The target is a ubiquitin-hydrolase zinc-finger-containing protein from Actinomycetes, possibly just one domain of it. The site consists of several strands and their neighboring loops, and the binder is a 124-residue nanobody.

Target sequence: MRPTRRSVMHRLMRPQDLQPQGCEHLLGAPGPEQEPPADGDDPDDLTYCRDCWADGREVWAHLRKCLQCGHVACCDSSPRRHSDAHFKASGHPVMRSVEPGEHWRWCFVDREVG

Starting nanobody: DVQLVESGGGLVQPGGSLRLSCAASGFTSSINVMGWFRQAPGKEREFIGAIDLRDDYPYYAVSEKGRFTISRDNSKNTLYLQMNSLRPEDTAVYYCAADSDGPSHIVSGYEAYWGQGTLVTVSS

A model of the two together, with the target as the first chain:
């Protein structure tokens, strides 16, 4: 059984420009057509936090995908903050929102939105 | 009962500068981030930048780097947005927002506290 997201919120901001003015990590992250597949058995499944699922939990607010390895984890508003934990464990600097209609990316190292 | 009141909007010539203020009151210890958004007529609201209240670190949308600066006063009850080199496309209602979660959460605006907005018009 696949977990279901609790809600979908449309973002209130325009798609970000990925041009050279971003930090080196945002500039080095893959564009939309070169992103790694989501981790786990189904590379297209962006509907659940892998770490919450492994712990037997099915509650998260919003989801993010690591742009280096494809790890899908819950956001810093969620009870477990697995995307932050993934950054701390892996050092992978950039994730993006995988919520419908959102295209922004976050660099954990430079704290920049691109 | 978090309250945010923006001020400082008005009419300015292209190339000009303007500083917006956001007076905050009613904060609980749970408010971690304050930021600025704008909404041009007929467009979706867009994130400009924010400041993490825990270490006073400002951060921005890449598209806004270089022209806009976010800061706080010594009392830490007022957030500022300094806007330089203004262009007609910067015309919008500017909103102050506050968020109780981590620094990336404010970007979507979901569950943030919002002010009423202040109008900035850039026109010759």
């Amino acid at each position: 059984m696949r977990p279901t997201r609790r809600s979908v919120m449309h973002r209130l901001m325009r798609p970000q420009d990925l041009q050279p003015q971003g930090c080196e990590h945002l500039l080095g992250a893959p564009g939309p057509e070169q992103e790694p597949p989501a981790d786990g058995d189904d590379p297209d499944d962006l509907t659940y936090c892998r770490d919450c699922w492994a712990d037997g939990r099915e509650v998260w607010a919003h989801l993010r995908k690591c742009l280096q390895c494809g790890h899908v984890a819950c956001c810093d508003s969620s009870p477990r903050r697995h995307s932050d934990a993934h950054f701390k464990a892996s050092g992978h600097p950039v994730m993006r929102s995988v919520e419908p209609g959102e295209h922004w990316r976050w660099c954990f190292v430079d704290r920049e939105v691109g | 009962d978090v309250q945010l009141v923006e001020s400082g909007g008005g009419l300015v010539q292209p190339g000009g500068s303007l500083r917006l203020s956001c007076a905050a009151s009613g904060f609980t210890s749970s408010i971690n981030v304050m930021g600025w958004f704008r909404q041009a007529p007929g467009k979706e609201r867009e994130f400009i930048g924010a400041i993490d209240l825990r270490d006073d670190y400002p951060y921005y949308a890449v598209s806004e780097k270089g022209r806009f600066t976010i800061s706080r006063d010594n009392s830490k009850n007022t957030l500022y947005l300094q806007m330089n080199s203004l262009r007609p496309e910067d015309t919008a209602v500017y909103y102050c927002a506050a968020d109780s979660d981590g620094p990336s959460h404010i970007v979507s605006g979901y569950e943030a506290y919002w002010g009423q907005g202040t109008l900035v018009t850039v026109s010759s």

All structures and binding changes here were computed, not measured in experiments. Residues are numbered sequentially along each chain, without an antibody numbering scheme.

In the starting model, the nanobody's CDR2 loop surrounded target Arg111 with Asp52, Asp55, Tyr57 and Tyr59. Its framework made backbone hydrogen bonds to target Val113 and a salt bridge to target Glu112. Its CDR3 loop covered the target's Trp104 and Trp106 and the polar loop residues His62, Asp76 and Ser77. Each mutant was built from the running best, initially this design, and compared with it.

The first mutant changed glutamate 111 to threonine in CDR3 and was predicted to bind more weakly. The glutamate had no stable contact with the target, and the mutant could not be placed reliably, so the contacts offered no explanation.

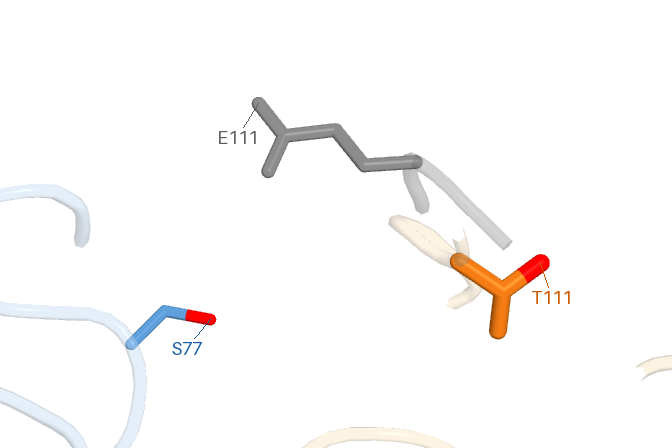
Glutamate 111 to threonine near target Ser77, with the old side chain in gray, the new one in orange and the target in blue. Only one of the repeated predictions is pictured each time, with dashes for its possible hydrogen bonds; the description keeps to bonds found in a majority of the models.

Changing methionine 34 to valine in CDR1 and aspartate 101 to serine in CDR3 had a positive predicted effect, and this mutant became the running best. Position 34 made no lasting target contact in either form, while both versions of 101 rested against target Ser77. The contacts did not reveal which mutation helped.

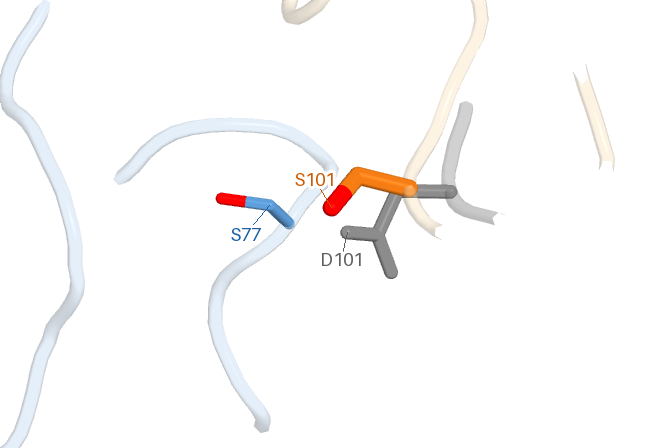
Aspartate 101 to serine, beside target Ser77.

Next came arginine 54 to lysine in CDR2 with glycine 102 to arginine in CDR3, a pair predicted to bind far more weakly. Binder Arg54 had sat near the similarly charged target Arg81, and Gly102 had grazed target Asp76. No dependable binding arrangement emerged. Lysine keeps the positive charge, so the bulk at 102 was the more drastic change, though neither was isolated here.

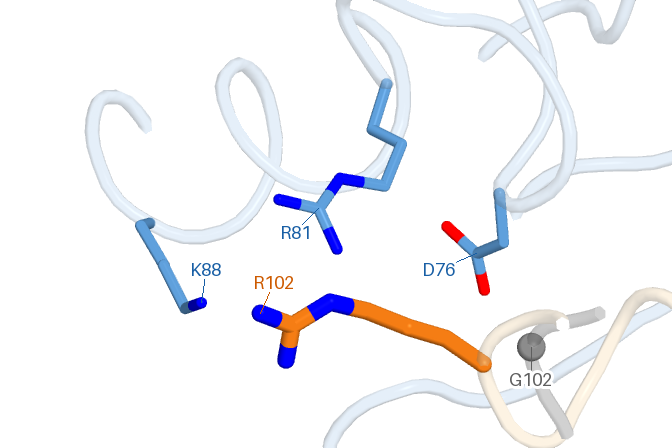
Glycine 102 to arginine, with target Asp76, Arg81 and Lys88.

For valine 107 to tyrosine in CDR3, the predicted effect was strongly negative. The valine had nestled against target Trp104 and Val113, whereas the mutant's placement was uncertain. A long aromatic side chain probably did not fit the space that suited a compact hydrophobic one.

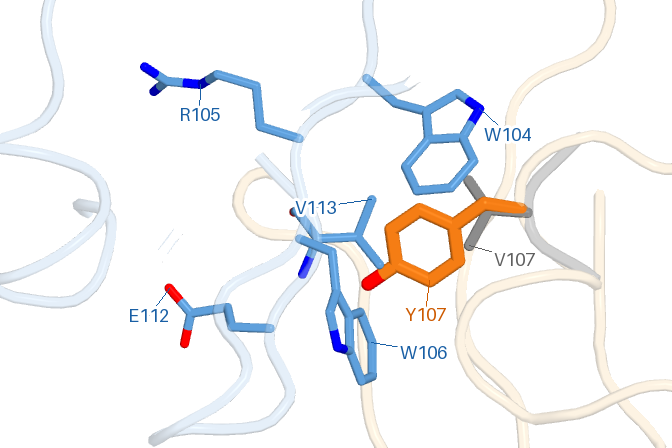
Valine 107 to tyrosine, overlaid on the earlier complex near target Trp104, Trp106 and Val113.

A CDR3 mutant combining proline 103 to glycine with serine 104 to isoleucine was predicted to bind much more weakly. The proline had leaned on target Trp106, and the serine had hydrogen-bonded to target Asp76 while touching both tryptophans. With no trustworthy complex to inspect, a floppier loop and the missing hydroxyl were both plausible causes.

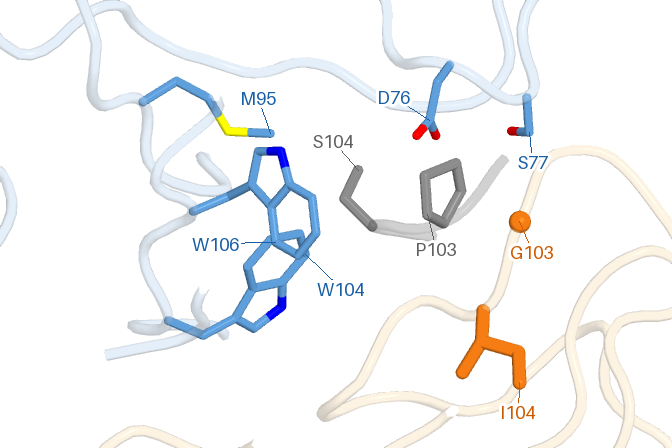
Proline 103 to glycine and serine 104 to isoleucine, overlaid on the earlier complex near target Asp76, Trp104 and Trp106.

Pairing arginine 54 to asparagine with valine 107 to serine had a large negative predicted effect. Asparagine removed a positive charge near target Arg81, but serine put a small polar group where valine had met target Trp104 and Val113. Lost hydrophobic contact may have outweighed any relief of repulsion, although the mutant's position was too uncertain to tell.

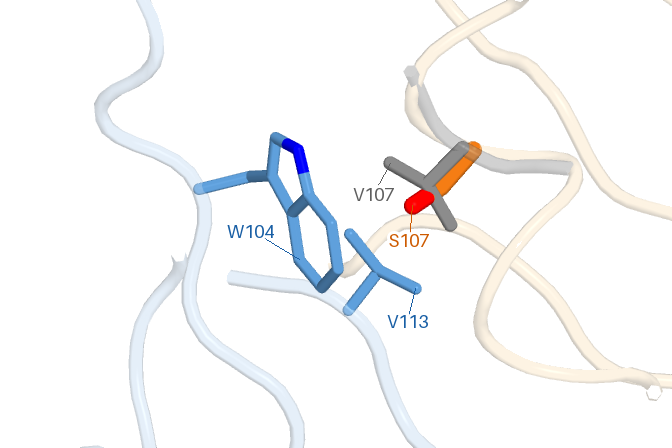
Valine 107 to serine, superimposed on the earlier complex with target Trp104 and Val113.

The next mutant carried aspartate 52 to threonine, aspartate 55 to proline and glycine 102 to alanine, and predicted binding was far weaker. In the running best, Asp55 formed a salt bridge with target Arg111 and Asp52 only brushed it. The mutant found no convincing fit, perhaps because it lost those negative charges, or because proline and alanine restricted their loops.

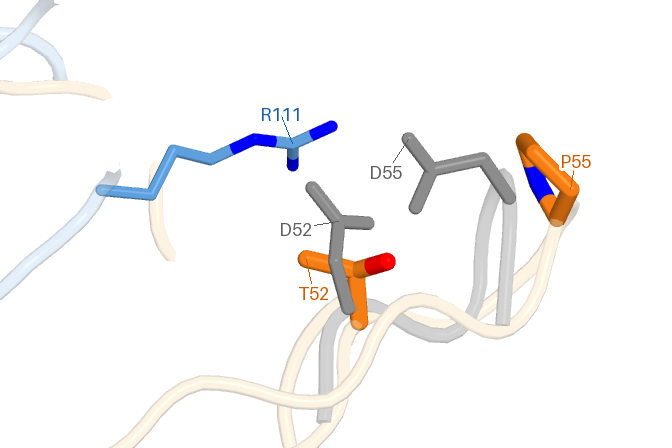
Aspartate 52 to threonine and aspartate 55 to proline, overlaid on the earlier complex around target Arg111.

Together, tyrosine 59 to arginine, serine 101 to phenylalanine and proline 103 to alanine had a strongly negative predicted effect. The tyrosine had lain against target Trp106 and Arg111, the serine against Ser77 and the proline against Trp106. Putting an arginine beside target Arg111 could have caused repulsion, but the uncertain structure left the blame unassigned.

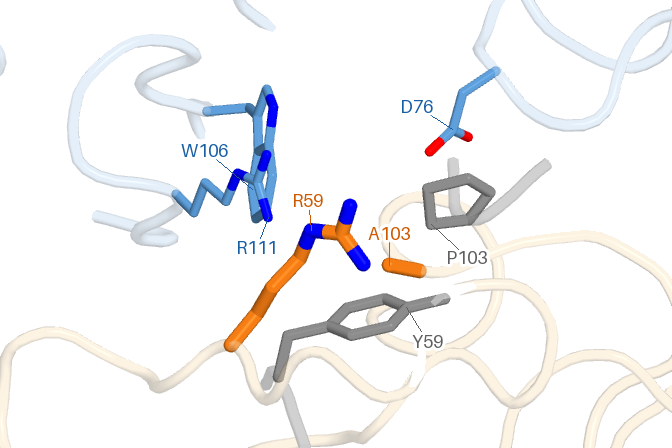
Tyrosine 59 to arginine and proline 103 to alanine, with target Asp76, Trp106 and Arg111.

With glycine 102 to isoleucine and histidine 105 to phenylalanine, the nanobody was predicted to bind far more weakly. The histidine had hydrogen-bonded to target His62 and touched Ser77. Phenylalanine cannot make that bond, and isoleucine may have crowded target Asp76, though no reliable complex was available to check either idea.

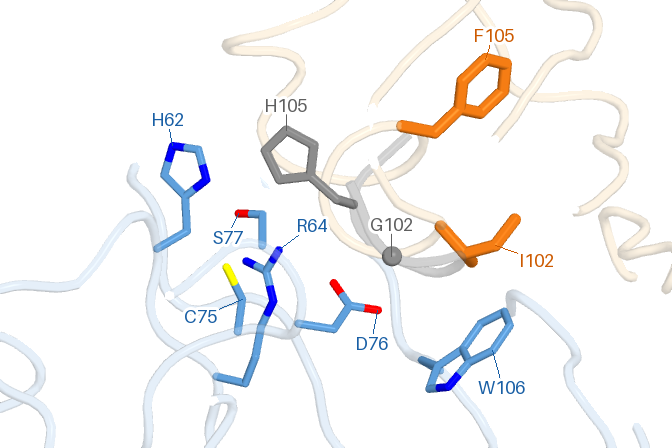
Glycine 102 to isoleucine and histidine 105 to phenylalanine, superimposed on the earlier complex near target His62, Asp76 and Ser77.

Combining tyrosine 57 to phenylalanine, proline 103 to leucine and histidine 105 to phenylalanine left predicted binding about unchanged, so the running best stood. The nanobody shifted: Phe57 made a backbone hydrogen bond to target Arg111, and Leu103 reached target Asp76 and Trp104 as well as Trp106. Phe105 lost steady contact, and binder Ser104 gave up its hydrogen bonds to target Asp76, which gained a salt bridge to binder Arg54. Gains and losses apparently cancelled.

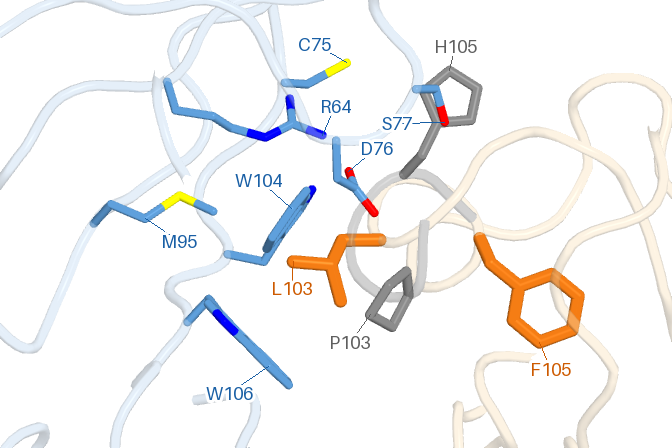
Proline 103 to leucine and histidine 105 to phenylalanine, with target Asp76, Ser77, Trp104 and Trp106.

Mutating glutamate 111 to lysine gave a nanobody predicted to bind more tightly, and it became the running best. Neither side chain steadily touched the target, but elsewhere binder Ser101 and Gly102 gained hydrogen bonds to target Ser77 and Asp76 respectively, and binder Val62 met target Pro20. The benefit was presumably indirect. Removing the negative charge could not alone explain it, since threonine had done that too.

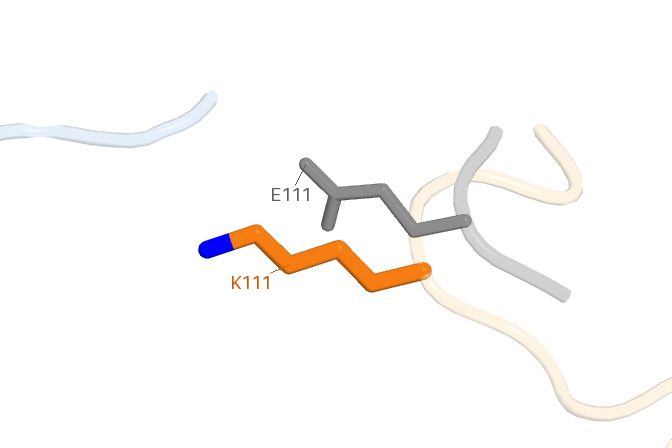
Glutamate 111 to lysine, with no target residue near enough to draw.

The predicted effect of glycine 102 to leucine was large and negative. The glycine's backbone had hydrogen-bonded to that of target Asp76, and the mutant had no well-defined placement. This single mutation suggested that the loop needs glycine's small size or backbone freedom, consistent with the earlier mutants carrying arginine, alanine or isoleucine there.

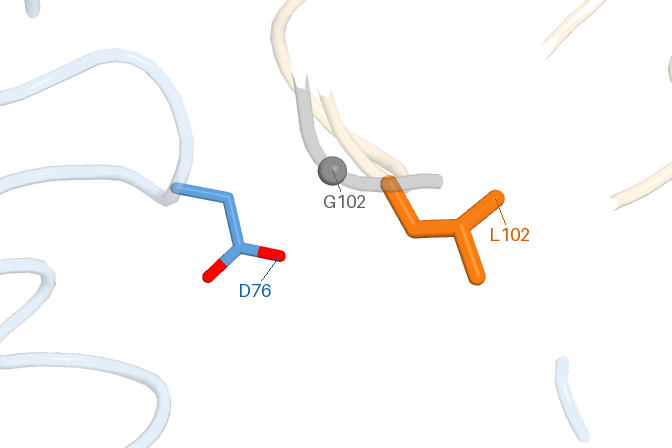
Glycine 102 to leucine, beside target Asp76.

Serine 104 to isoleucine, this time with serine 108 to tryptophan, was predicted to weaken binding greatly. Binder Ser104 had hydrogen-bonded to target Asp76, while Ser108 had skimmed target His62, Glu102 and Trp104. The new complex was unreliable, but large hydrophobic groups plausibly suited these close, partly polar surroundings poorly.

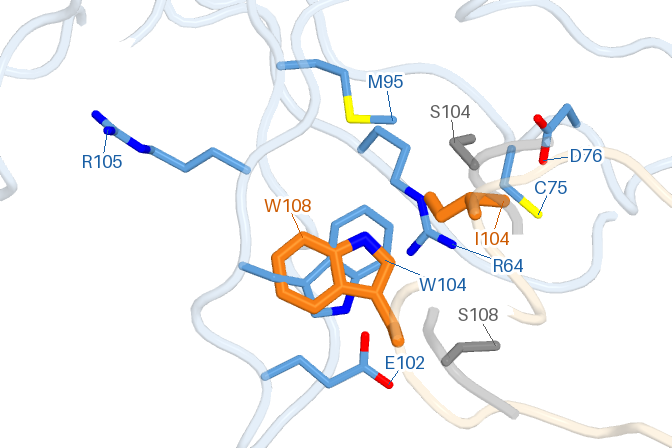
Serine 104 to isoleucine and serine 108 to tryptophan, overlaid on the earlier complex near target Asp76, Glu102 and Trp104.

Another CDR3 mutant joined serine 101 to glycine, serine 104 to threonine and tyrosine 110 to aspartate. It was predicted to bind far more tightly and became the running best. Thr104 kept serine's hydrogen bonds to target Asp76, added one to Arg64, and pressed against Asp76 and both tryptophans. Binder Asp110 hydrogen-bonded to target His62, which tyrosine had simply rested against. Position 101 lost its hydrogen bond to target Ser77, but the backbone of binder Gly102 gained one. Threonine's hydroxyl and methyl seem well matched to a mixed polar and aromatic patch, though the credit belongs to the mutations jointly.

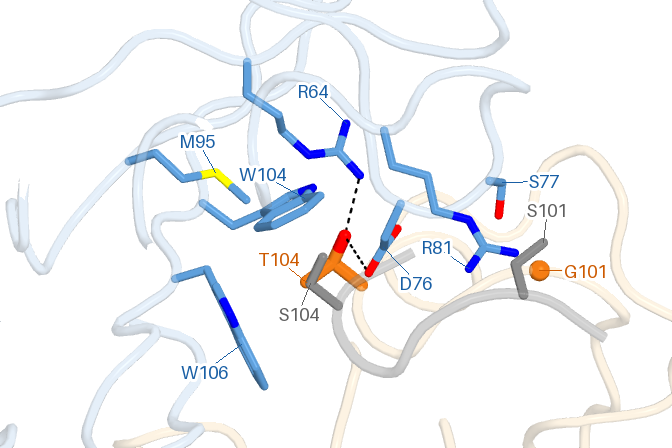
Serine 104 to threonine and serine 101 to glycine, with target Arg64, Asp76, Ser77, Trp104 and Trp106.

Changing tyrosine 57 to phenylalanine, glycine 101 to alanine and proline 103 to histidine had a strongly negative predicted effect. The original residues had touched target Arg111, Ser77 (only lightly) and Asp76 respectively. The mutant could not be positioned with confidence, and the cause was unclear, since an earlier combination had tolerated both Phe57 and the loss of this proline.

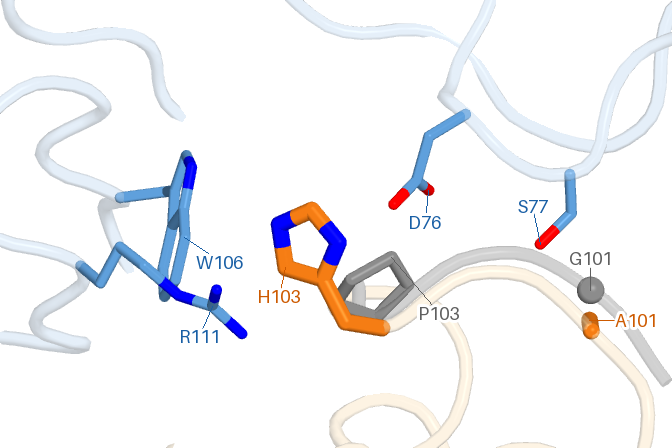
Proline 103 to histidine and glycine 101 to alanine, with target Asp76, Ser77, Trp106 and Arg111.

The threonine 104 to aspartate mutant was predicted to bind much more weakly. Aspartate formed a salt bridge with target Arg64, but lost the side-chain hydrogen bond to target Asp76 and set a negative charge beside it. Binder Pro103 also lost contact with Asp76. Repulsion, and the cost of burying a charge against tryptophans, probably outweighed the new bridge.

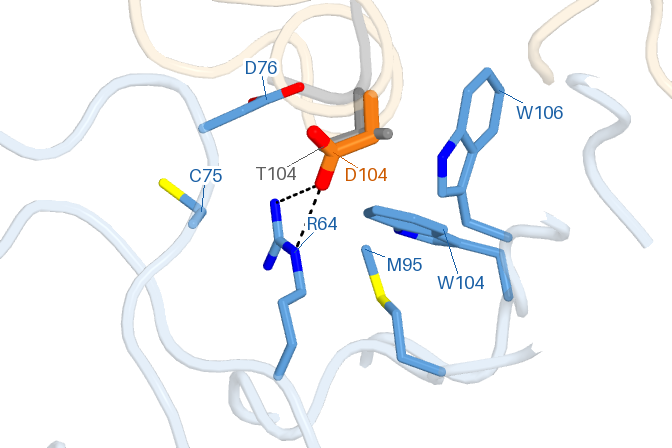
Threonine 104 to aspartate, among target Arg64, Asp76, Met95, Trp104 and Trp106.

In CDR2, aspartate 55 to asparagine had a negative predicted effect. The salt bridge to target Arg111 disappeared, as did a hydrogen bond from binder Lys65 to the backbone of target Gln21. Because asparagine is nearly the same shape as aspartate, the charge was likely what mattered.

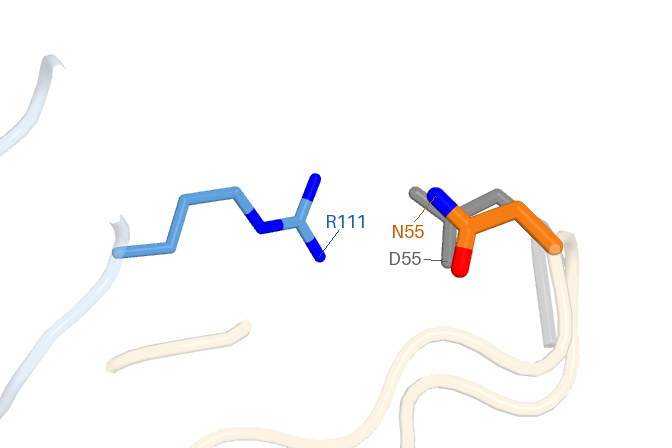
Aspartate 55 to asparagine, beside target Arg111.

With valine 107 to tryptophan, predicted binding was far weaker. The larger ring still met target Trp104 and Val113 and also reached Met9 and Trp106. However, the nanobody moved, separating its Asp52 from target Arg111 and its His105 from target His62, and breaking its Lys65 hydrogen bond to target Gln21. Making room for the ring seemed to cost more than it earned.

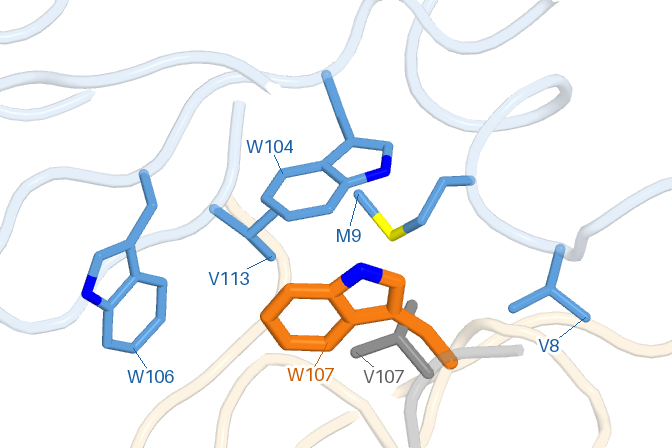
Valine 107 to tryptophan, with the earlier binder overlaid on the new complex near target Met9, Trp104, Trp106 and Val113.

The aspartate 52 to isoleucine mutant was predicted to bind more weakly. A salt bridge to target Arg111 gave way to a glancing contact. Binder Tyr59 gained contact with target Val113, but Thr104 and Lys65 lost their hydrogen bonds to target Arg64 and Gln21. As at position 55, the target's arginine appeared to prefer an acidic partner.

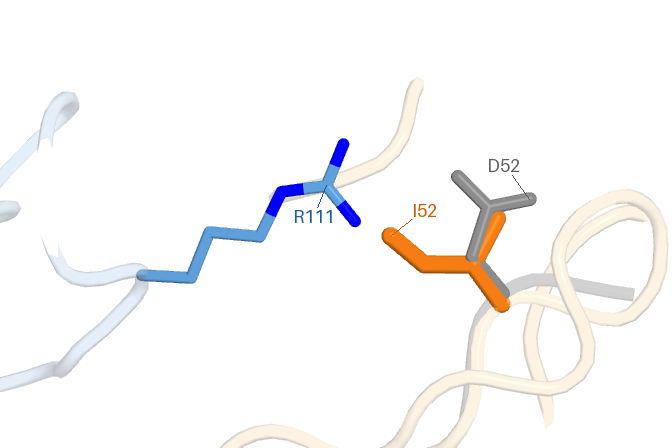
Aspartate 52 to isoleucine, beside target Arg111.

The best design overall carried methionine 34 to valine, aspartate 101 to glycine, serine 104 to threonine, tyrosine 110 to aspartate and glutamate 111 to lysine. It was predicted to bind far more tightly than the start, with a confidently modelled interface.

Final nanobody: DVQLVESGGGLVQPGGSLRLSCAASGFTSSINVVGWFRQAPGKEREFIGAIDLRDDYPYYAVSEKGRFTISRDNSKNTLYLQMNSLRPEDTAVYYCAADSGGPTHIVSGDKAYWGQGTLVTVSS

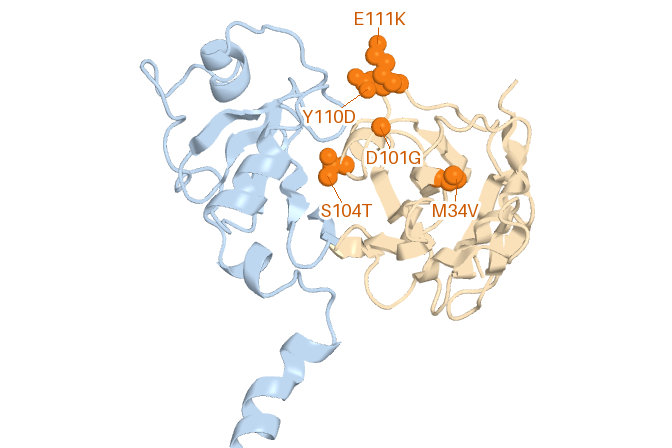
The final complex, with the target in pale blue, the binder in pale orange and side chains that differ from the start as orange spheres.

For this target, the predictions favor aspartates at binder positions 52 and 55 to pair with target Arg111, with Tyr57 and Tyr59 alongside. In CDR3 they favor glycine at 102 against the target's Asp76 and Ser77 loop, a small hydroxyl-bearing residue at 104, and compact, hydrophobic valine at 107 against target Trp104 and Val113. Thr104 was favored as a package with Gly101 and Asp110, while Lys111 helped without steady contact. The framework's Phe47, Tyr60, Val62 and Lys65 held the target strand at Glu112 and Val113, though they were never varied.

The predictions argue against neutralizing either CDR2 aspartate, adding a side chain at 102, placing a negative charge at 104, or putting a large aromatic at 107. They favor side chains that fit their own patch while leaving the rest of the interface in place.